Changing a minibinder against a plant peptidylprolyl isomerase

The target is a peptidylprolyl isomerase from flowering plants (Mesangiospermae).

Target sequence: MKRRDMMGLALSISSLVMASSDAKGAGLPPEEKPRLCDAACEKELENVPMVTTESGLQYKDIKLGRGPNPPAGFQVAANYVAMVPSGQIFDSSLEKGLPYIFRVGSGQVVKGLDEGILSMKPGGKRRLYIPGPLAFPKGLVSAPGRPRVAANSPVVFDVSLEYIPGLEADEEE

Starting binder sequence: QSALSRLIRYIRYLMYQIMEKITDLQEKDGKSNFENPMFYGPMSPEARRYEEIFAILLRLYKELLLMKKAEDDDDDDDDHQ

Computed backbone of the complex, before any changes:
Amino acid sequence: MKRRDMMGLALSISSLVMASSDAKGAGLPPEEKPRLCDAACEKELENVPMVTTESGLQYKDIKLGRGPNPPAGFQVAANYVAMVPSGQIFDSSLEKGLPYIFRVGSGQVVKGLDEGILSMKPGGKRRLYIPGPLAFPKGLVSAPGRPRVAANSPVVFDVSLEYIPGLEADEEE
Amino acid sequence: QSALSRLIRYIRYLMYQIMEKITDLQEKDGKSNFENPMFYGPMSPEARRYEEIFAILLRLYKELLLMKKAEDDDDDDDDHQ
């Protein structure tokens, strides 16, 4: 119940959270796990052009951000939802309620995310289609409520770039 | 600069300081499995506290940016029809 006590933190959960559980478009509420790309977003993504990079990483921009891209070596704060190809979630910063902080290009995250975030801007949101060699070469073991990720299996990451310290502040003025 | 702009800059400074502390603690905690974020061990209580503080600051920062945008838009004479 501590997550429900977070309703005192911000307006973002009080009024709209109650409305979203009764959403007109669903009939039944979707799964409890929060997502960066809901059903309407999934439909819109069908019409977004796929970008394929030299490494074989593919992505679609869900929302364009503004400002500079994060240079390699910079810290970022990002939210993510990681899924197997079937769409089942195996890792999520949204479930933890805390954005993930890491240094871009340092190998703290899978290679596909390290590459895929370099061309994002703050406030941007992107779906990464990460081929197996750029994802989890050794795979991930299953855990309660999470599927196993087979070695070298492709994965999908929805990523929201929340903040780049020391860079956006100087450029906005 | 306006007082709002100075507050935004100060919040950015605080977020930067907190992020540096978090990454220092991640390195101390021996986060060696970069390829498997789900094997990322539990953060120390100190690191978790900094992560929680950062989350609060980020939400505040976003609110301040919305206030700044509203302030700048209100200086415009546009009339909606």
């Amino acid at each position: 119940m501590k997550r429900r006590d977070m309703m005192g933190l911000a307006l973002s959960i009080s009024s709209l959270v109650m409305a979203s559980s009764d959403a007109k478009g669903a009939g039944l509420p979707p799964e409890e796990k929060p997502r960066l790309c809901d059903a309407a977003c999934e439909k819109e993504l069908e019409n977004v052009p796929m970008v394929t990079t030299e490494s074989g990483l593919q992505y679609k921009d869900i929302k364009l951000g503004r400002g500079p891209n994060p240079p390699a070596g910079f810290q970022v704060a990002a939210n993510y939802v990681a899924m197997v190809p079937s769409g089942q979630i195996f890792d999520s910063s949204l479930e933890k309620g805390l954005p993930y902080i890491f240094r871009v290009g340092s190998g703290q995250v899978v290679k596909g995310l390290d590459e895929g975030i370099l061309s994002m801007k703050p406030g941007g949101k992107r779906r990464l289609y990460i081929p197996g060699p750029l994802a989890f070469p050794k795979g991930l073991v299953s855990a309660p409520g999470r599927p196993r990720v087979a070695a070298n299996s492709p994965v999908v990451f929805d990523v929201s770039l929340e903040y780049i310290p020391g860079l956006e502040a100087d450029e906005e003025e | 600069q306006s007082a709002l702009s100075r507050l935004i800059r100060y919040i950015r400074y605080l977020m930067y300081q907190i992020m540096e502390k978090i990454t220092d603690l991640q390195e101390k905690d021996g986060k060696s499995n970069f390829e498997n974020p789900m094997f990322y061990g539990p953060m120390s209580p100190e690191a978790r506290r900094y992560e929680e503080i950062f989350a609060i600051l980020l939400r505040l920062y976003k609110e301040l940016l919305l206030m700044k945008k509203a302030e700048d838009d209100d200086d415009d004479d546009d009339d909606h029809q």

All structures and binding outcomes here come from computation, and none has been measured.

The first round pairs R12→F, in the binder's first helix, with E51→R, in its second. R12 lies against the target's Y163 and E168, and E51 against its L98. What do these mutations do to the interaction? Nothing notable is predicted, and the starting design remains the running best. F12 keeps the same neighbors and adds a backbone hydrogen bond to Y163, while R51 only grazes L98 and I101. The binder shifts, and its M19 loses a backbone hydrogen bond to the target's Q75, so gains and losses may cancel.

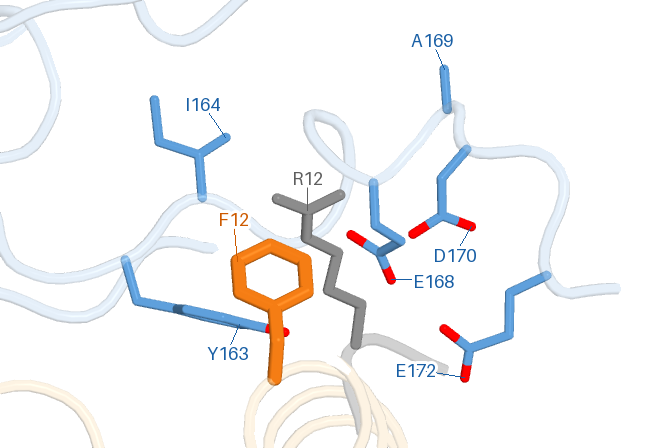
R12→F near the target's Y163 and E168, with the old side chain gray, the new one orange and target residues blue. Each close-up shows one of several predicted models, with close polar atoms joined by dashes; only those that persist from model to model count as bonds in the text.

The binder's I22, in the first helix, touches the target's I101, and L58, in the second, touches its E162. Do I22→V and L58→W leave binding better or worse? Better, the prediction says, and both are carried forward. The binder repositions, with V22 still on I101 and W58 reaching the target's P99 and Y163 as well as E162. Tryptophan's broad ring suits proline and aromatic surfaces, a plausible source of the gain, though neither mutation is tested alone.

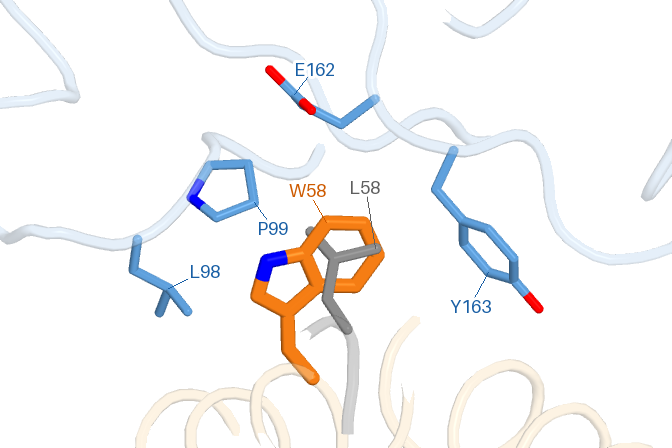
L58→W with the target's L98, P99, E162 and Y163.

How would you rate Y16→L, at a first-helix position resting on the target's P165? Most likely beneficial to predicted binding, so it joins the running best. L16 still meets P165, and the binder's R12 loses a salt bridge to the target's E171, so the contacts do not explain the gain. Perhaps leucine, which favors helices, covers the proline adequately with less bulk.

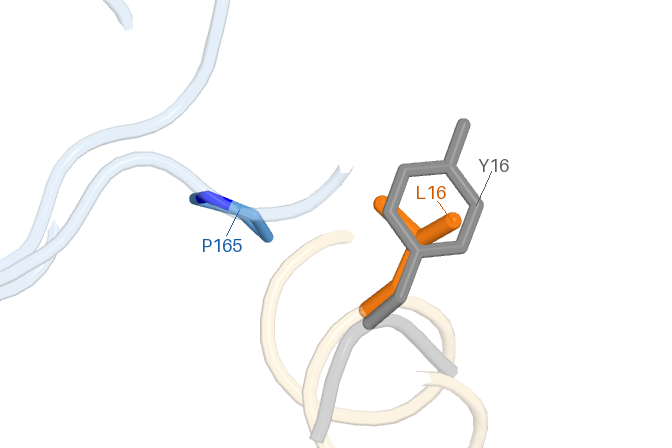
Y16→L beside the target's P165.

In the first helix, S5 has no lasting contact with the target, and E20 only brushes its Q75. What do S5→G and E20→S do to the interaction? It is predicted to hold, and neither is kept. G5 makes no stable contact either, while the binder's S20 and T23 both gain hydrogen bonds to Q75. Such bonds may add little when they merely replace bonds to water.

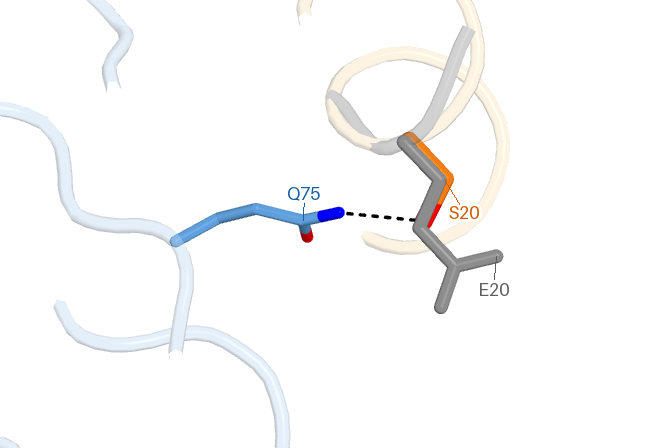
E20→S beside the target's Q75.

K68, in the binder's second helix, makes glancing contact with the target's E171. Is binding better or worse after K68→Y? Neither, as modelled binding is about equal, and lysine stays. Y68 leans on the target's E172 and hydrogen-bonds to its backbone. This acidic tail is probably flexible, which could make a new contact there worth little.

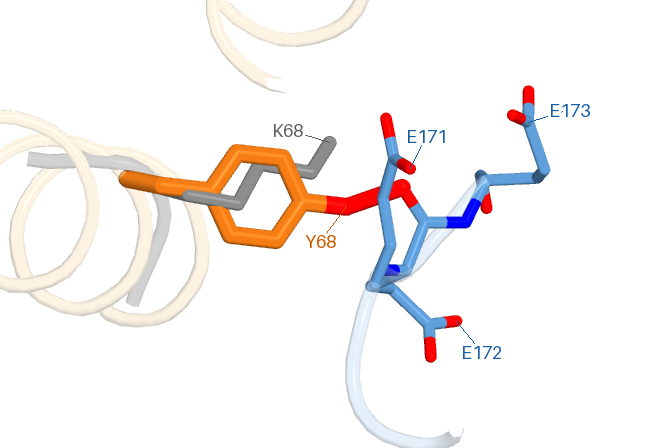
K68→Y with the target's E171, E172 and E173.

The second helix also presents A55 to the target's L98. How would you rate A55→V? Most likely very harmful, with a large predicted drop, and it is discarded. V55 still touches L98, but the binder moves and its W58 loses the target's P99. Valine branches close to the backbone and suits helices less than alanine does, so it may crowd a close fit.

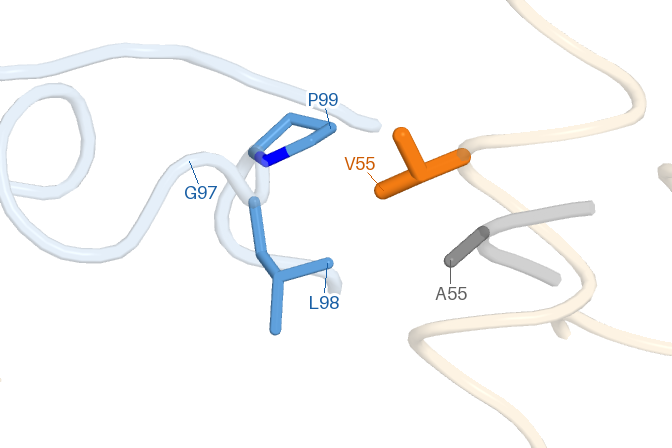
A55→V with the target's G97, L98 and P99.

M19, in the first helix, nestles among the target's Q75, V76, A77, I101, Y163 and P165. Y40, in the loop between the binder's helices, has no consistent partner at this stage. What do M19→G and Y40→W do to the interaction? They are predicted to loosen it greatly, and both are dropped. G19 hardly reaches Q75 and I101, W40 skims the target's D91 and Y100, and the binder's V22 loses I101. Removing methionine probably empties a largely nonpolar hollow and weakens the helix, although the tryptophan could contribute too.

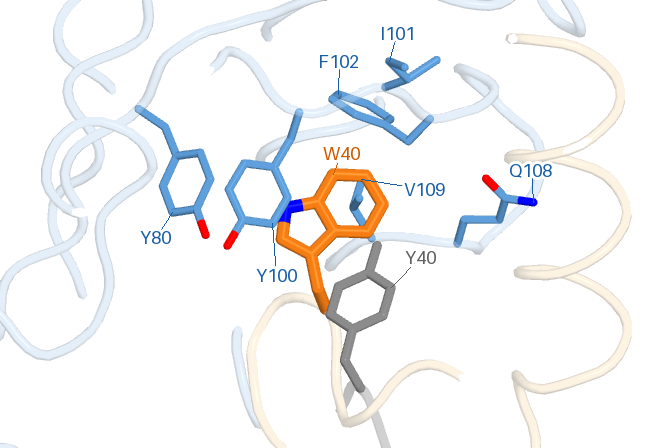
Y40→W with the target's Y80, Y100, I101, F102, Q108 and V109.

Q1, at the binder's very tip, has no regular contact with the target. Does Q1→M leave binding better or worse? The two designs look about equal in the prediction, and the running best stands. M1 finds no lasting partner either, so its nonpolar side chain presumably has nothing to bury itself against.

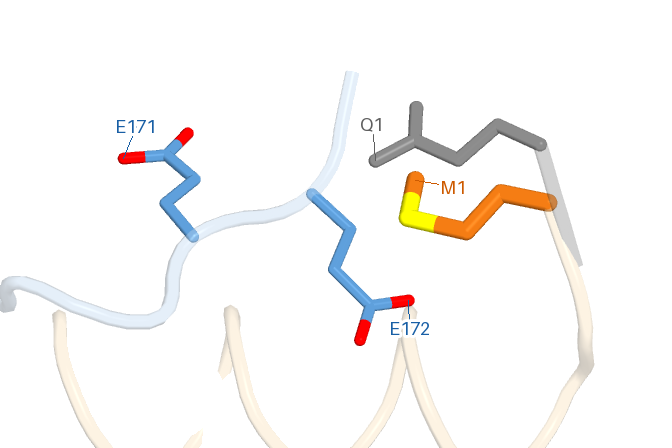
Q1→M with the target's E171 and E172.

The binder's R12 now rests on the target's E168, while W58 spans its P99, E162 and Y163. How do R12→S and W58→I rate together? Strongly harmful to expected binding, and neither is kept. S12 just brushes Y163, and I58 retains only E162. The binder shifts, losing contact between its A55 and the target's L98, and a salt bridge between its D24 and the target's R103. This fits the idea that position 58 needs a broad ring, but the serine may share the blame.

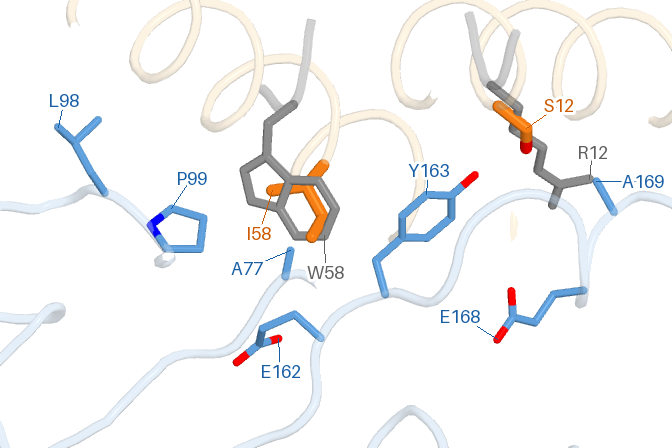
W58→I and R12→S with target residues including P99, E162, Y163 and E168.

Neither F39 in the binder's loop nor K62 in its second helix holds a stable contact in the running best. What do F39→D and K62→R do to the interaction? They tighten it, according to the model, and both are carried forward. D39 meets the target's L140, while R62 remains unpartnered. The binder settles differently, with its N33 forming a backbone-to-backbone hydrogen bond to the target's G107 and its T23 bonding to Q75. Aspartate often suits turns and may help shape the loop, though the effects of the two mutations cannot be separated.

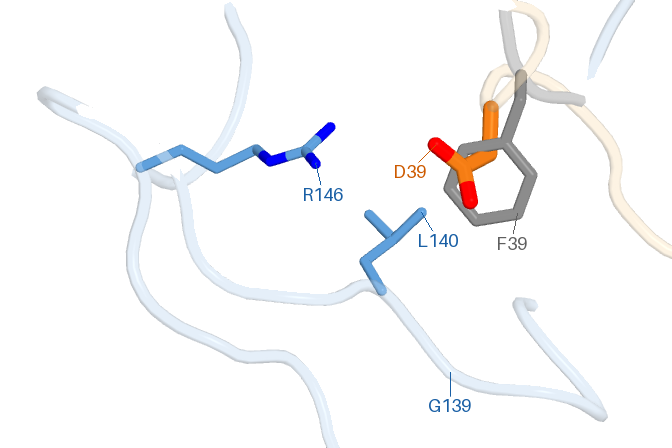
F39→D with the target's G139, L140 and R146.

Is binding better or worse with R12→Q alone, replacing the binder's arginine beside the target's E168? Neither, by prediction, so R12 stays. Q12 lies against E168 just as arginine does. A positive charge appears unnecessary here, even with an acidic neighbor.

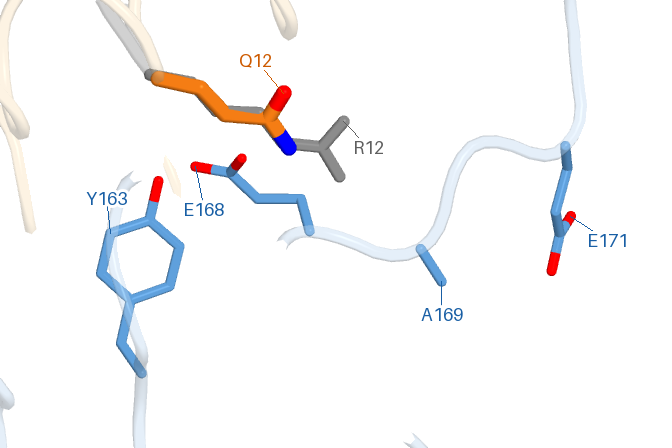
R12→Q with the target's Y163, E168, A169 and E171.

T23, in the first helix, now hydrogen-bonds to the target's Q75 and R103, makes a backbone hydrogen bond with its Q108, and touches its I101 and F102. The loop's D39 sits against the target's L140. How would you rate T23→I with D39→M? Most likely harmful to computed binding, and the pair is set aside. I23 still touches Q75, I101 and F102 but loses the hydrogen bonds, and M39 finds no stable partner. The binder's N33 also lets go of the target's G107. Either lost polar side chain could be responsible.

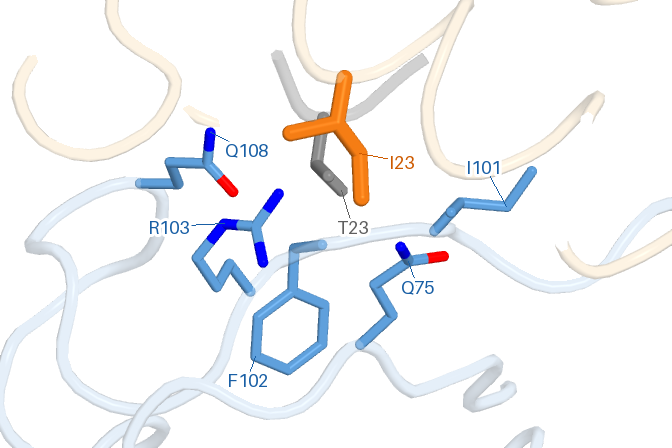
T23→I with the target's Q75, I101, F102, R103 and Q108.

The loop's Y40 now hydrogen-bonds to the backbone of the target's G107, and the binder's R12 still adjoins the target's E168. What does combining R12→Q with Y40→F do to the interaction? The model sees no notable change, and neither is adopted. Q12 keeps E168, and F40, lacking a hydroxyl, trades the hydrogen bond for contact with the target's Q108. Since R12→Q is neutral alone, that hydroxyl seems dispensable in this setting.

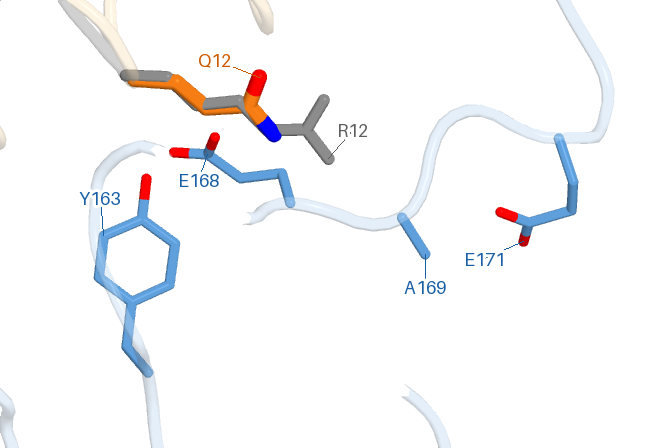
R12→Q shown among the target's Y163, E168, A169 and E171.

Does T23→I by itself, replacing the binder's threonine among the target's Q75, I101, F102, R103 and Q108, leave binding better or worse? Worse, in the prediction, so threonine stays. Again the hydrogen bonds from position 23 vanish, and the binder's N33 and F34 lose the target's G107 and S106. This mutation suffices for a decline without D39→M. Isoleucine branches like threonine but is larger and has no hydroxyl, suggesting that this spot needs a compact hydrogen-bonding side chain.

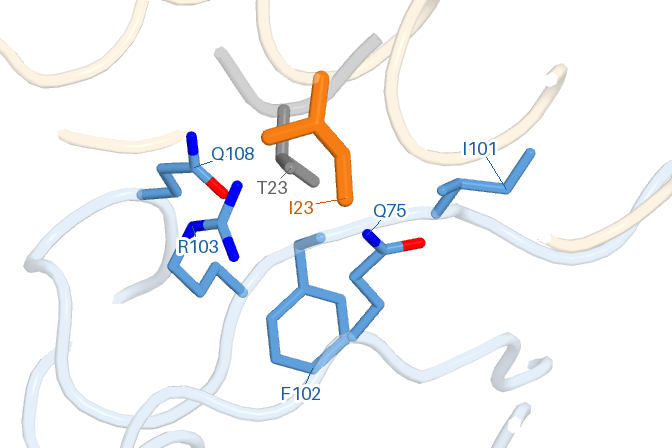
T23→I alone, among the target's Q75, I101, F102, R103 and Q108.

How would you rate Y40→F with E51→T, given that the binder's Y40 bonds to the target's G107 backbone and its E51 lies along the target's L98? Harmful, most likely, as predicted binding falls, and both are dropped. The binder moves, bringing F40 to the target's Y80 and F157 while T51 stays on L98. The hydrogen bonds from the binder's T23 to Q75 and N33 to G107 disappear. Because Y40→F is tolerated alongside R12→Q, suspicion falls on threonine, a poorer helix former than glutamate, or on the combination.

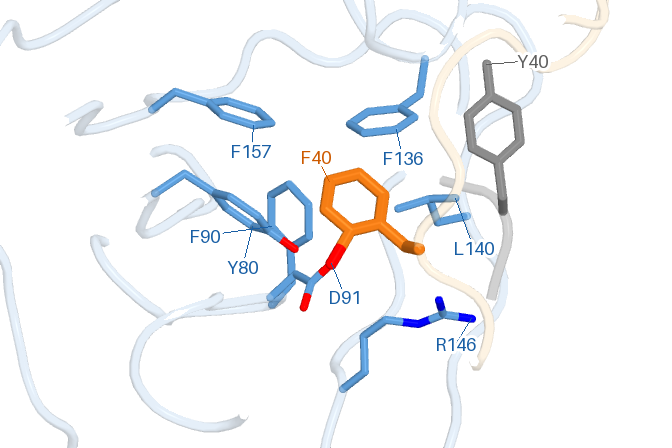
Y40→F with target residues including Y80 and F157, the old binder overlaid on the new pose.

The loop's E35 lightly touches the target's P137 and K138, and the second helix's A55 sits against its L98. What do E35→R and A55→Q do to the interaction? They loosen it sharply in the model, and neither is kept. R35 meets the target's Q108, and Q55 remains on L98. The binder shifts, and its V22, N33 and F34 lose the target's I101, G107 and S106, respectively. Extra bulk at 55 may again be the trouble, but reversing the loop residue's charge could also matter.

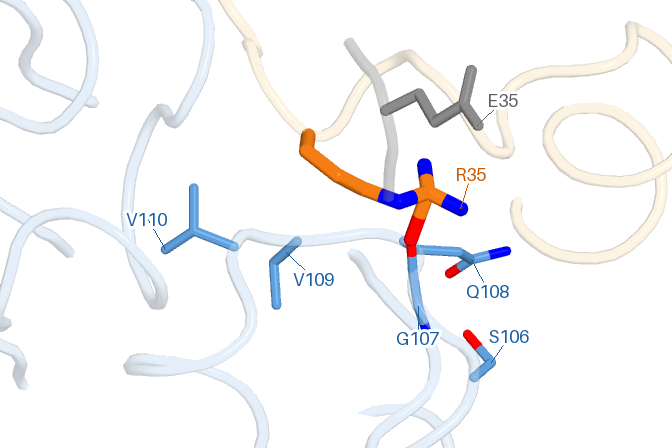
E35→R with the target's S106 through V110, the old binder overlaid on the new pose.

Is binding better or worse after A55→K alone, at the binder position facing the target's L98? It is predicted to be worse, though by less than with valine earlier, and alanine stays. K55 still touches L98, but the binder's E20, F34 and D39 lose the target's Q75, S106 and L140, respectively. A flexible lysine may bend aside more easily than valine, yet every larger residue tried here accompanies a decline, suggesting that space is limited.

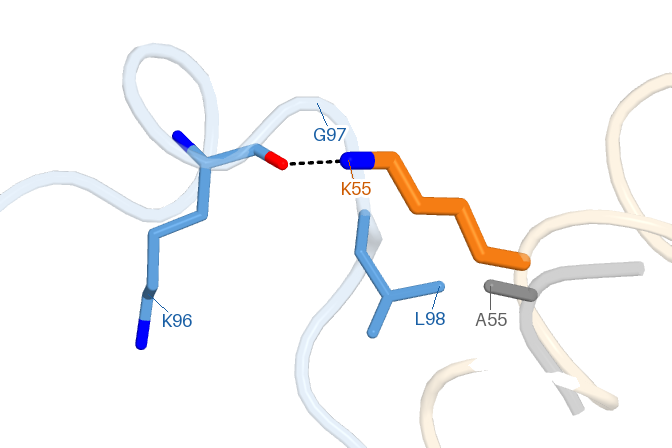
A55→K with the target's K96, G97 and L98.

The best design overall carries Y16→L, I22→V, F39→D, L58→W and K62→R. It is predicted to bind far better than the starting design, and its interface is modelled with confidence.

Final binder sequence: QSALSRLIRYIRYLMLQIMEKVTDLQEKDGKSNFENPMDYGPMSPEARRYEEIFAILWRLYRELLLMKKAEDDDDDDDDHQ

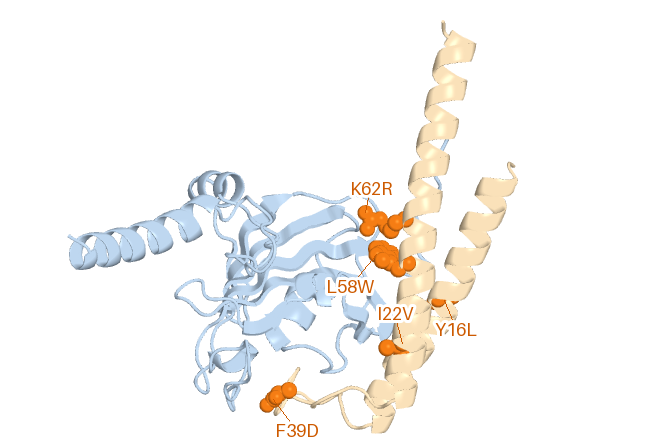
The final complex, with the target pale blue, the binder pale orange and side chains that differ from the start as orange spheres.

What, then, does this target want? The predictions favor nonpolar coverage of its A77, L98, P99, I101, Y163 and P165. On the binder, that means a long nonpolar side chain such as methionine at 19 and a broad aromatic one such as tryptophan at 58, both inferred from paired mutations. Leucine is favored over tyrosine at 16, valine serves at 22, and a small alanine fits best at 55.

Beside that surface, the predictions favor threonine at binder position 23, hydrogen-bonding to the target's Q75 and R103, with the binder's acidic D24 and E27 also pairing with R103. The favored designs hold the binder's N33 and F34 against the target's S106 and G107 loop and have aspartate at 39. Binder positions 1, 5, 20 and 68 tolerate the replacements tried, and position 12 accepts glutamine.

The predictions argue against enlarging binder position 55, swapping the threonine at 23 for isoleucine and, less certainly, shrinking 19 or 58 or placing threonine at 51. Extra hydrogen bonds at 20 or 68 bring no predicted reward.